Working through mutants of a 77-residue minibinder against a DUF4936 family protein

The target here is a DUF4936 family protein from an unclassified Roseateles species, and the sequence used may be only one domain of it. The binder is a small designed protein that pairs a strand-rich first half with helices.

Target sequence: MSQTTETVELYVYYKLDPAQAEEARRAFDLGFAAGVRLLQRQDSGADGSGSTLLTWMEIYRGPKEAVFALEAQVAQALAPFITAARHQECFRPLMPGMPSMPLTPVEPQDFTKP

Starting binder design: NNAFESVEVTIKGEKPFKYKIMKMSMFKKESDDVLKVFLANRQAVLKKYGPDELNPKMRKKLKRQIRAIKKELKRRQ

Co-folded model of the target and the binder:
């Protein structure tokens, strides 16, 4: 059996140098990453005595093949600025058929209206 | 071999940078789900950036990719 329509949530996280963060965010904001949420861990860089690294988290939701294809595109966009390893954790819904709403309130049909 | 090609992207007010984008020749090998996500992504980019905000060659490539994805999805119907 092979079903390519199974939905997943993919979490991708990595550390980055704050000096690269603005350029990396601009590359992410290109729109090539539309539909991906980008978060910074609240306490990263907040240890005012020593740690300067930031931690970012990307969250993808959708069909598994599409999520990984989009992740590959995002990784390419960020590669000039972020060389740390991208750690991936991929999850399936624990209760099959449970709807997953994006954290941003965007409906798929909104793209058909001005 | 090479599923991606390099393109130069210039966003208004930003330094140009290289971006690797999937070649159109690969679309026949991708599932409907992947093609639909890529279609939505390219359309969102063109909506977010107006004609003066993204370099013309990149806009043209995105439009070509949108047409190729739509053609392939229709062929599969």
């Amino acid at each position: 059996m092979s079903q390519t329509t199974e939905t997943v949530e993919l979490y991708v996280y990595y550390k980055l140098d704050p000096a690269q963060a603005e350029e990396a965010r601009r590359a992410f904001d290109l729109g090539f990453a539309a539909g991906v949420r980008l978060l910074q861990r609240q306490d990263s860089g907040a240890d005012g005595s020593g740690s300067t690294l930031l931690t970012w988290m990307e969250i993808y939701r959708g069909p598994k093949e599409a999520v990984f294809a989009l992740e590959a595109q995002v990784a390419q966009a960020l590669a000039p600025f972020i060389t740390a390893a991208r750690h991936q954790e991929c999850f399936r819904p624990l209760m099959p058929g449970m709807p997953s709403m994006p954290l941003t309130p965007v409906e798929p049909q909104d793209f058909t209206k001005p | 071999n090479n599923a991606f090609e390099s393109v130069e992207v210039t966003i208004k007010g930003e330094k140009p940078f290289k971006y690797k984008i999937m070649k159109m020749s690969m679309f026949k090998k991708e599932s409907d789900d992947v093609l639909k996500v890529f279609l939505a992504n390219r359309q969102a980019v063109l909506k977010k950036y107006g004609p003066d905000e993204l370099n013309p060659k990149m806009r043209k490539k995105l439009k070509r990719q949108i047409r190729a994805i739509k053609k392939e999805l229709k062929r599969r119907q």

Both chains are numbered from their first residue. The site is mostly helical. One stretch of target helix runs from Glu22 to Gly31 and leads into a loop at Phe32 and Ala33; a second runs from Glu65 to Phe81, with Pro63 on a strand just before it. The surface mixes greasy residues (Leu30, Ala66, Ala69, Leu70, Ala77) with polar and charged ones (Glu22, Glu23, Arg26, Asp29, Glu65, Gln73, Gln76). Nothing below was measured: the structures are predicted, and each reported effect rests on how a structure prediction model scored the interface. Each mutant was compared with the parent sequence, meaning the best design up to that point.

1. The first mutant combined Ser31His + Asn41Phe. Binder Ser31, in the loop before helix 2, hydrogen-bonded to target Glu65. Binder Asn41, on helix 2, used its side chain to hydrogen-bond to the backbone of target Gly31 and also lay against Phe32. The mutant ranked lower than the parent sequence, which was kept. The model did not place either new side chain reliably, so there are no new contacts to read. One plausible reason is that Phe41 cannot make the hydrogen bond that Asn41 made, but the two changes were never separated.

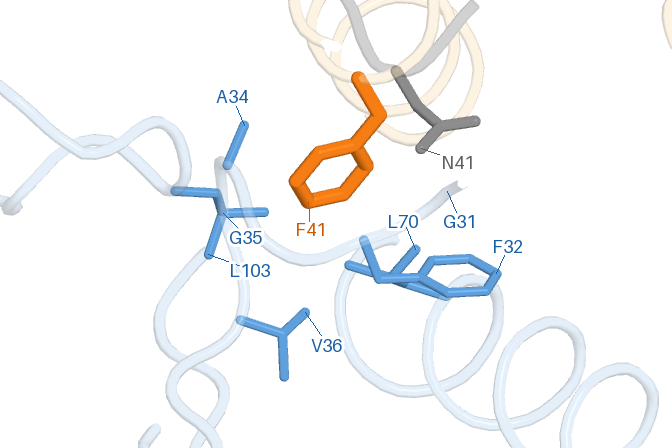
Close-up of Asn41Phe, with the old side chain in gray, the new one in orange and target residues including Gly31, Phe32 and Leu70 in blue. In every panel, a dashed line is a polar contact in that particular model; only those that persist from model to model count as bonds in the text.

2. Next came Phe4Tyr + Lys18Ile. Position 4 is on strand 1 and position 18 on strand 2 of the binder, and neither original side chain held a lasting contact with the target. This mutant outperformed the parent sequence in silico, and both changes were carried forward. Tyr4 now rested against target Gln73 and Gln76, while Ile18 only grazed Pro80. The likely reason is that tyrosine offers an aromatic face plus a polar hydroxyl, a mix that suits a pair of glutamines, though Ile18 may have contributed too.

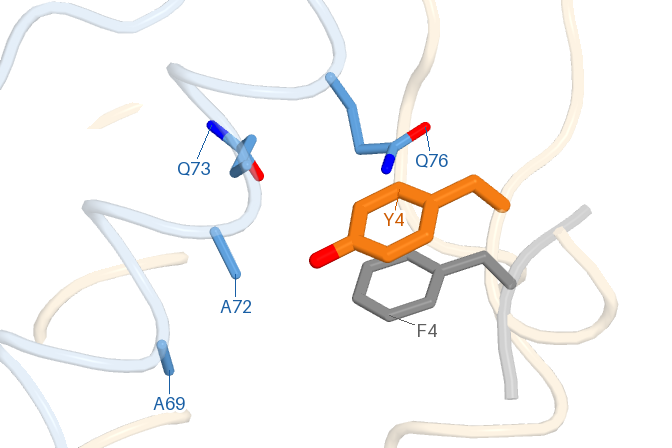
Close-up of Phe4Tyr near target residues Ala69, Ala72, Gln73 and Gln76.

3. Lys15Pro + Val37Leu followed. Binder Lys15, in the loop between the first two strands, lightly touched target Glu23. Val37, on helix 2, sat against Ala66 and Leu70. The modelled interaction got weaker, and the parent sequence was retained. Leu37 kept both of Val37's contacts, while Pro15 only brushed Arg26. Binder Glu14 also moved away from the like-charged Glu22, which should have helped if anything. Losing a positive charge near Glu23 is a possible cause, but it is not isolated from the change at 37.

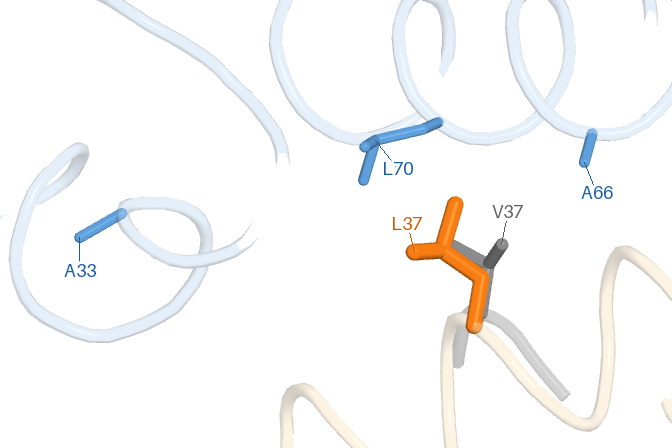
Close-up of Val37Leu with target residues Ala33, Ala66 and Leu70.

4. This mutant carried Phe17Gln + Lys20Arg, both on strand 2. Phe17 of the binder was buried among target Arg26, Ala27, Leu30 and Phe81, and Lys20 lay along Gln76. The mutant ranked far lower, so neither change was kept. No trustworthy placement came out for either new residue. The probable reason is that glutamine is a poor replacement for a large aromatic ring in a mostly greasy pocket. Lys20Arg keeps the positive charge, but its share of the drop is unknown.

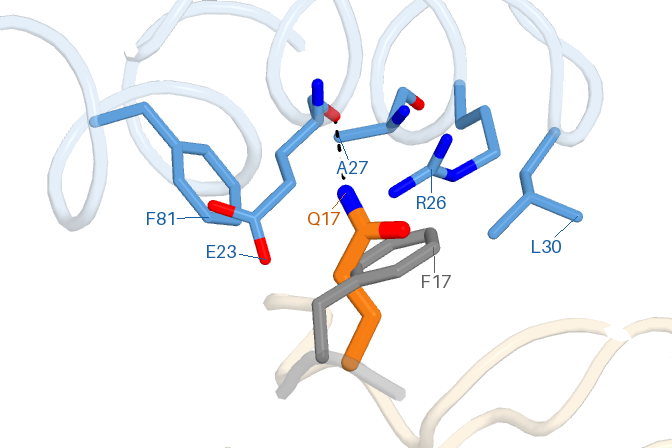
Close-up of Phe17Gln with target residues Glu23, Arg26, Ala27, Leu30 and Phe81.

5. Three changes were made together: Asn2Ser, Asn55Ser and Lys61Leu. Positions 2 and 55 are in loops and 61 is on helix 3 of the binder, and none of the three original residues held a lasting contact with the target. The mutant ranked higher than its parent and became the new parent sequence with all three changes. The replacements made no lasting target contacts either. The contacts therefore do not explain the gain, and an effect within the binder itself is only a guess.

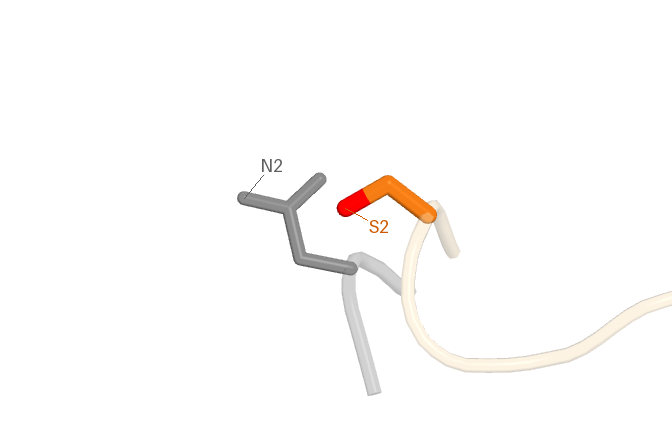
Close-up of Asn2Ser, where no target residue is close enough to be drawn.

6. Lys20Met + Ile21Ala went back to strand 2. Lys20 ran along target Gln76, and its neighbour Ile21 only skimmed Gln73. The modelled interaction became much weaker, and the parent sequence stayed in place. Met20 still touched Gln76 and added Pro80, while Ala21 reached nothing. The backbone of binder Lys15 gained a hydrogen bond to Arg26, but Tyr19 lost its hydrogen bonds to the backbones of target Leu30 and Gly31, and Asn41 lost one to the backbone of Leu30. Those lost polar contacts probably outweighed the extra greasy one.

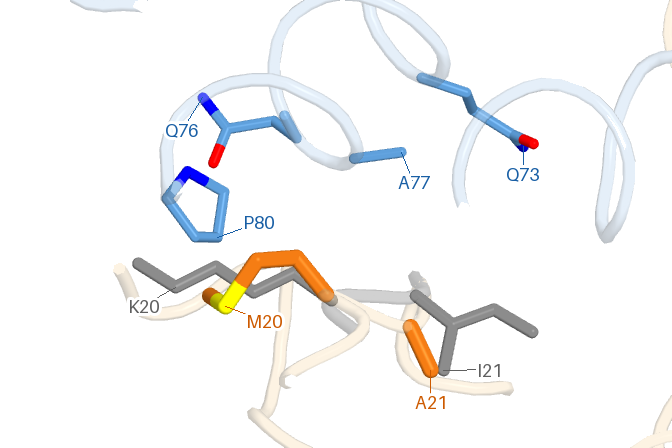
Close-up of Lys20Met and Ile21Ala with target residues Gln73, Gln76, Ala77 and Pro80.

7. Glu14Gln + Ser31Tyr changed two binder loops. Glu14 formed a salt bridge with target Arg26 while sitting uncomfortably near Glu22, and Ser31 hydrogen-bonded to Glu65. The mutant underperformed the parent sequence by a wide margin in silico and was dropped. Gln14 still lay against Arg26, and Tyr31 contacted Met1 and Glu65. Val37 and Met58 of the binder picked up Leu103 and Leu30, but Tyr4 lost Gln73 and Tyr19 again lost its hydrogen bonds to the Leu30 and Gly31 backbones. A neutral glutamine cannot form the salt bridge to Arg26, which may account for part of the fall.

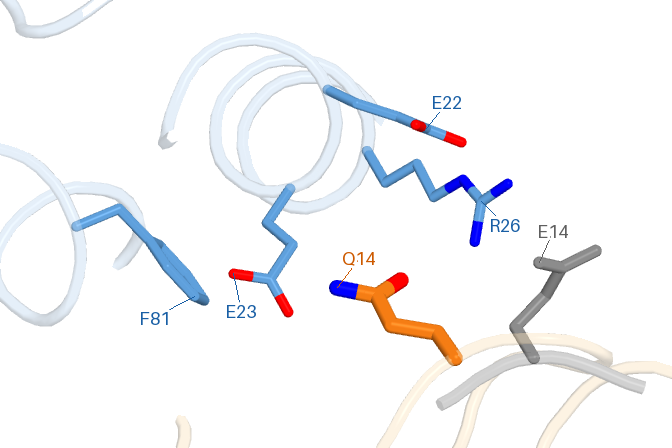
Close-up of Glu14Gln with target residues Glu22, Glu23, Arg26 and Phe81.

8. Ile11Glu + Tyr49Leu came next, both in binder loops. Ile11 grazed target Arg26, and Tyr49 sat against Leu30. This one ranked lower, and the parent sequence remained unchanged. Glu11 and Leu49 each made only slight contact with Leu30. Binder Glu30 drifted close to the like-charged Glu65, and the hydrogen bonds from Tyr19 and Asn41 to the target backbone around Leu30 were lost. A charged side chain beside greasy Leu30 is a poor match, which may be part of the reason.

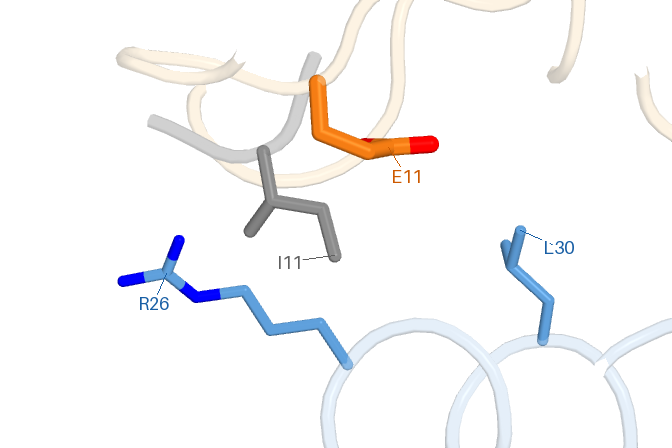
Close-up of Ile11Glu with target residues Arg26 and Leu30.

9. Tyr4Asp + Tyr19Phe altered both strands. Tyr4 lay on target Gln73 and Gln76. Tyr19 lay on Leu30 and Ala77, and its side chain hydrogen-bonded to the backbones of Leu30 and Gly31 and to Gln73. The mutant ranked far lower and was not adopted. The whole binder shifted in the model. Asp4 hydrogen-bonded to Gln76, and Phe19 kept Leu30 and Ala77 while adding Gly31 and Phe32. What Phe19 could not supply was a hydroxyl, so the lost hydrogen bonds are a likely contributor alongside the change at position 4.

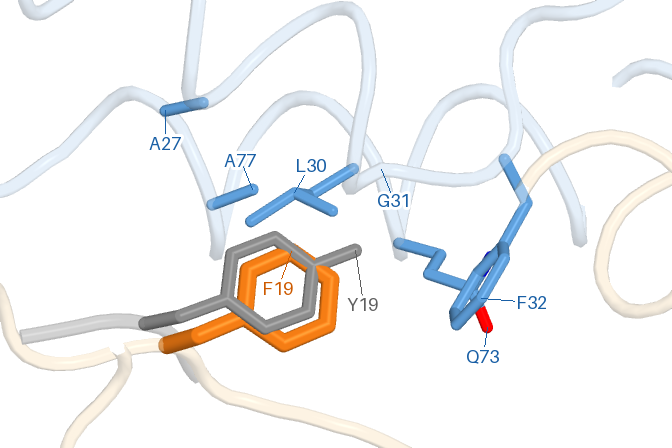
Close-up of Tyr19Phe with target residues including Leu30, Gly31, Phe32, Gln73 and Ala77.

10. Tyr19Met + Phe38Tyr revisited the same strand 2 tyrosine, with its hydrogen bonds to Leu30, Gly31 and Gln73, and added a change on helix 2, where Phe38 lay on target Ala69. The predicted interaction weakened greatly, and the parent sequence was kept. The pose moved again. Met19 still touched Leu30 and Ala77 but made none of the hydrogen bonds, while Tyr38 held Ala69 and gained Gln73. As with Phe19, a greasy side chain without a hydroxyl probably cost something here, though Phe38Tyr may share the blame.

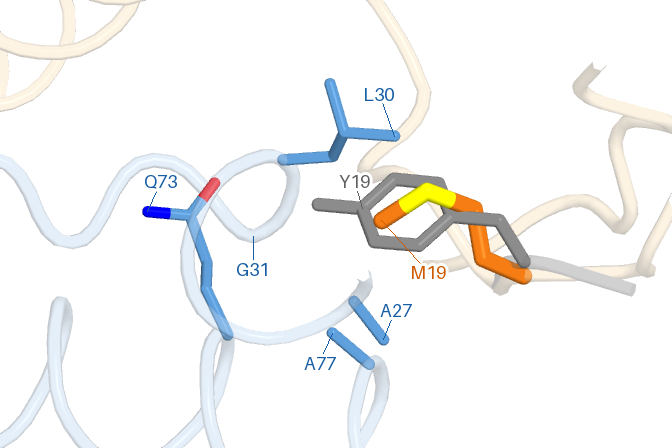
Close-up of Tyr19Met with target residues Ala27, Leu30, Gly31, Gln73 and Ala77.

11. Ile18Met + Val34Ile was a conservative pair. Ile18, on strand 2, brushed target Pro80 and Phe81; Val34, on helix 2, sat against Glu65 and Ala69. Even so, the mutant ranked far below the parent sequence, which carried on unaltered. Ile34 kept both contacts and Met18 still grazed Phe81. Tyr19 lost its hydrogen bond to the Gly31 backbone and Tyr49 came away from Leu30. These contacts do not convincingly explain so large a drop.

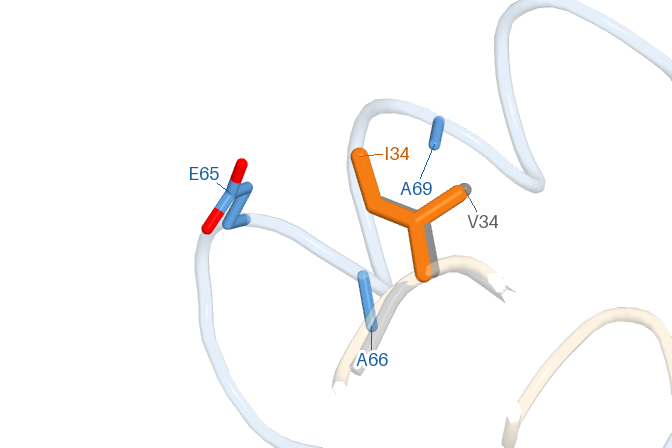
Close-up of Val34Ile with target residues Glu65, Ala66 and Ala69.

12. Asn1Gln + Tyr4Glu + Phe38Leu joined three changes. Asn1, in the loop at the start of the binder, skimmed target Gln76; Tyr4 lay on Gln73 and Gln76; Phe38 lay on Ala69. In silico the mutant fell far short of the parent sequence and was set aside. None of the new side chains was placed with confidence. Replacing an aromatic residue with a charged one at position 4 may have removed useful contact with the glutamines, but three changes at once leave the cause open.

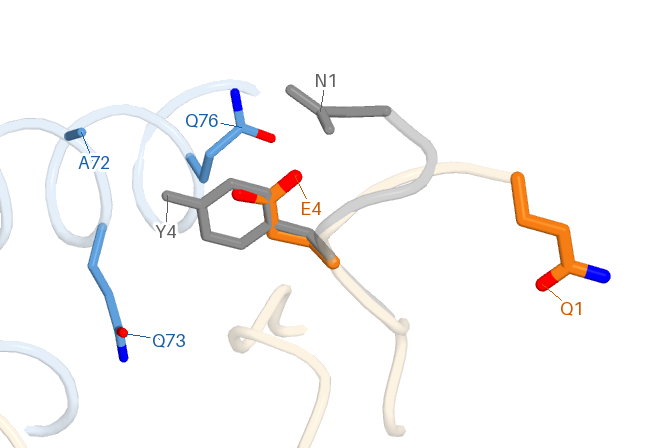
Close-up of Tyr4Glu and Asn1Gln, laid onto the earlier design's pose, with target residues Ala72, Gln73 and Gln76.

13. Arg42Tyr + Lys48Leu both fell on helix 2. Arg42 hydrogen-bonded to target Gln73, and Lys48 formed a salt bridge with Asp29. The mutant ranked far lower, leaving the parent sequence in force. The model gave no dependable position for Tyr42 or Leu48. Leucine carries no charge to pair with Asp29, which is a reasonable partial explanation.

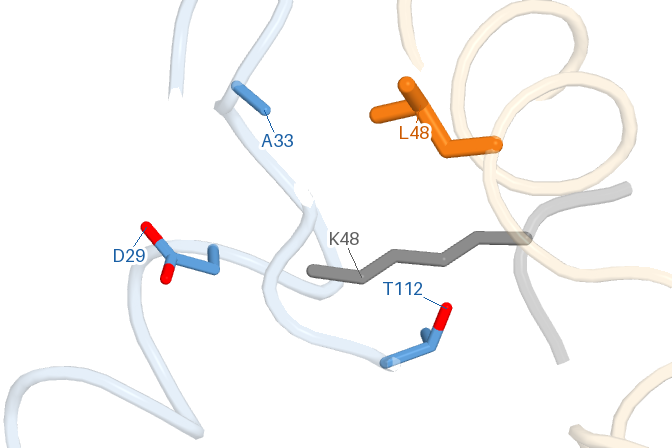
Close-up of Lys48Leu with target residues Asp29, Ala33 and Thr112.

14. Met22Arg + Arg42Pro tested position 42 again, this time with a strand 2 change. Met22 just touched target Gln73, and Arg42 hydrogen-bonded to that same glutamine. The modelled interaction became far weaker, and neither change went forward. Arg22 only brushed Ala69 and Gln73, Pro42 touched nothing steadily, and Val34 gained Ala66. Proline cannot replace arginine's hydrogen bond and tends to disrupt a helix, so it is a likely culprit, though not a proven one.

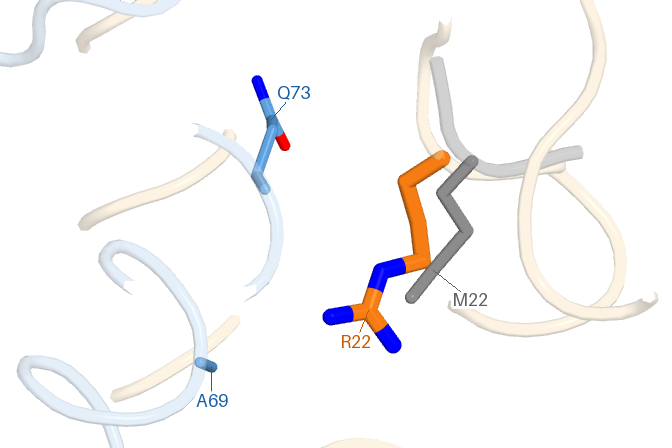
Close-up of Met22Arg with target residues Ala69 and Gln73.

15. Glu30Lys + Gln43Glu swapped charges away from the main contacts. Glu30 is in the loop before helix 2 and Gln43 is on that helix, and neither held a lasting contact with the target. The mutant ranked higher, so both changes joined the parent sequence. Lys30 and Glu43 made no steady target contact either. Asn41 settled against Gly31, while Tyr49 let go of Leu30. That small exchange does not clearly explain the gain.

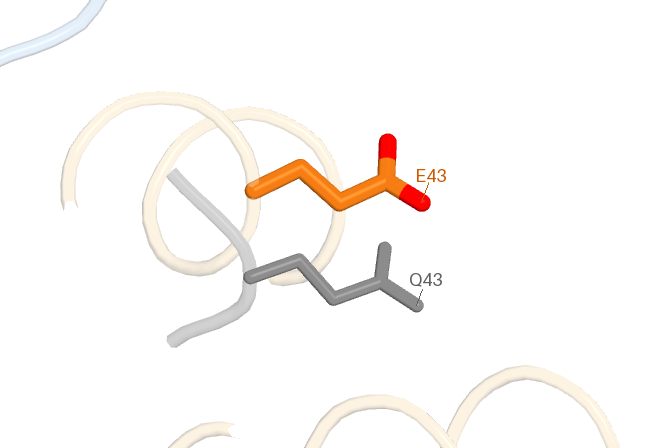
Close-up of Gln43Glu, where no target residue is close enough to be drawn.

16. Tyr19Arg + Lys36Tyr + Val37Leu spanned strand 2 and helix 2. Tyr19 lay on target Leu30 and Ala77 and hydrogen-bonded to the Leu30 backbone, Lys36 had no lasting contact, and Val37 sat against Ala66. The mutant ranked far lower, and the parent sequence stood. None of the three new side chains was placed reliably. A charged arginine is probably a poor fit against Leu30 and Ala77, but the other two changes cannot be ruled out.

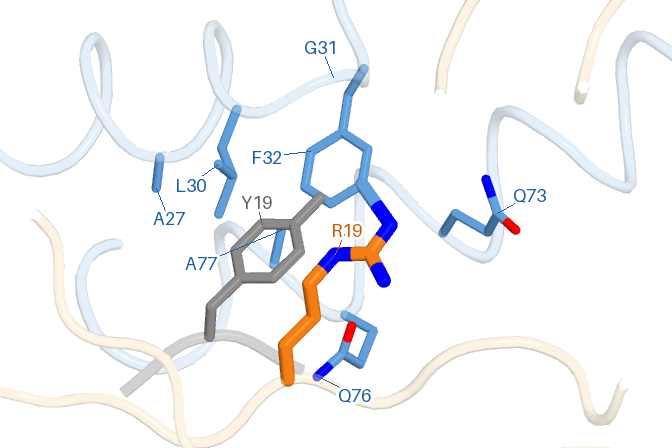
Close-up of Tyr19Arg with target residues including Leu30, Gly31, Phe32, Gln73 and Ala77.

The best design overall was therefore the mutant from paragraph 15, which carries Asn2Ser, Phe4Tyr, Lys18Ile, Glu30Lys, Gln43Glu, Asn55Ser and Lys61Leu. It ranked far higher than the starting design, with a confidently predicted interface.

Final binder design: NSAYESVEVTIKGEKPFIYKIMKMSMFKKKSDDVLKVFLANREAVLKKYGPDELSPKMRKLLKRQIRAIKKELKRRQ

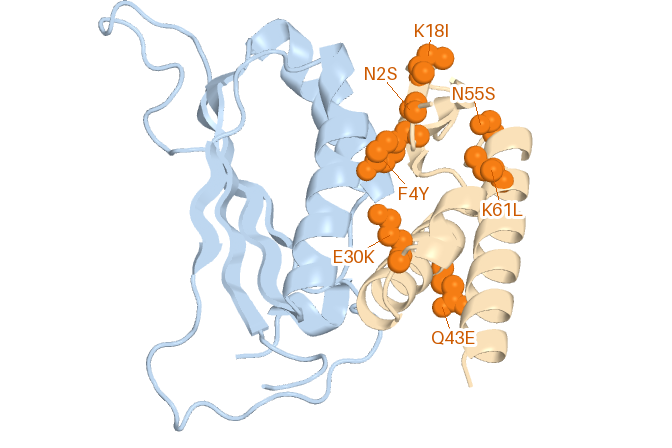
The whole final complex, with the target in pale blue, the binder in pale orange and the side chains that differ from the start shown as orange spheres.

What does this target want from a binder? The predictions favor an aromatic residue at 17, set among Arg26, Ala27, Leu30 and Phe81, and a tyrosine at 19, which combines greasy contact with a hydrogen bond to the target backbone. Phe, Met and Arg at 19 all ranked far lower, each alongside other changes. Tyrosine at 4 suits Gln73 and Gln76, whereas the mutants with Asp or Glu there did badly. On helix 2, the predictions favor small or greasy residues at 34, 37 and 38 against the alanine-rich helix, Asn at 41, Arg at 42 for Gln73 and Lys at 48 for Asp29. In the loops, Glu14 pairs with Arg26, Lys15 with Glu23 and Ser31 with Glu65. Lys20 also looks worth keeping, since mutants with Arg or Met fell far behind.

What to avoid, on these predictions, is charge against Leu30, loss of the polar partners, and proline at 42. Most of these lessons come from combined changes, so they are leads rather than rules. Val9, Asp33 and Val45 touch the target but were never varied. Finally, both mutants that changed only residues without lasting target contact ranked higher, so positions away from the interface deserve attention too, even though the contacts don't say why.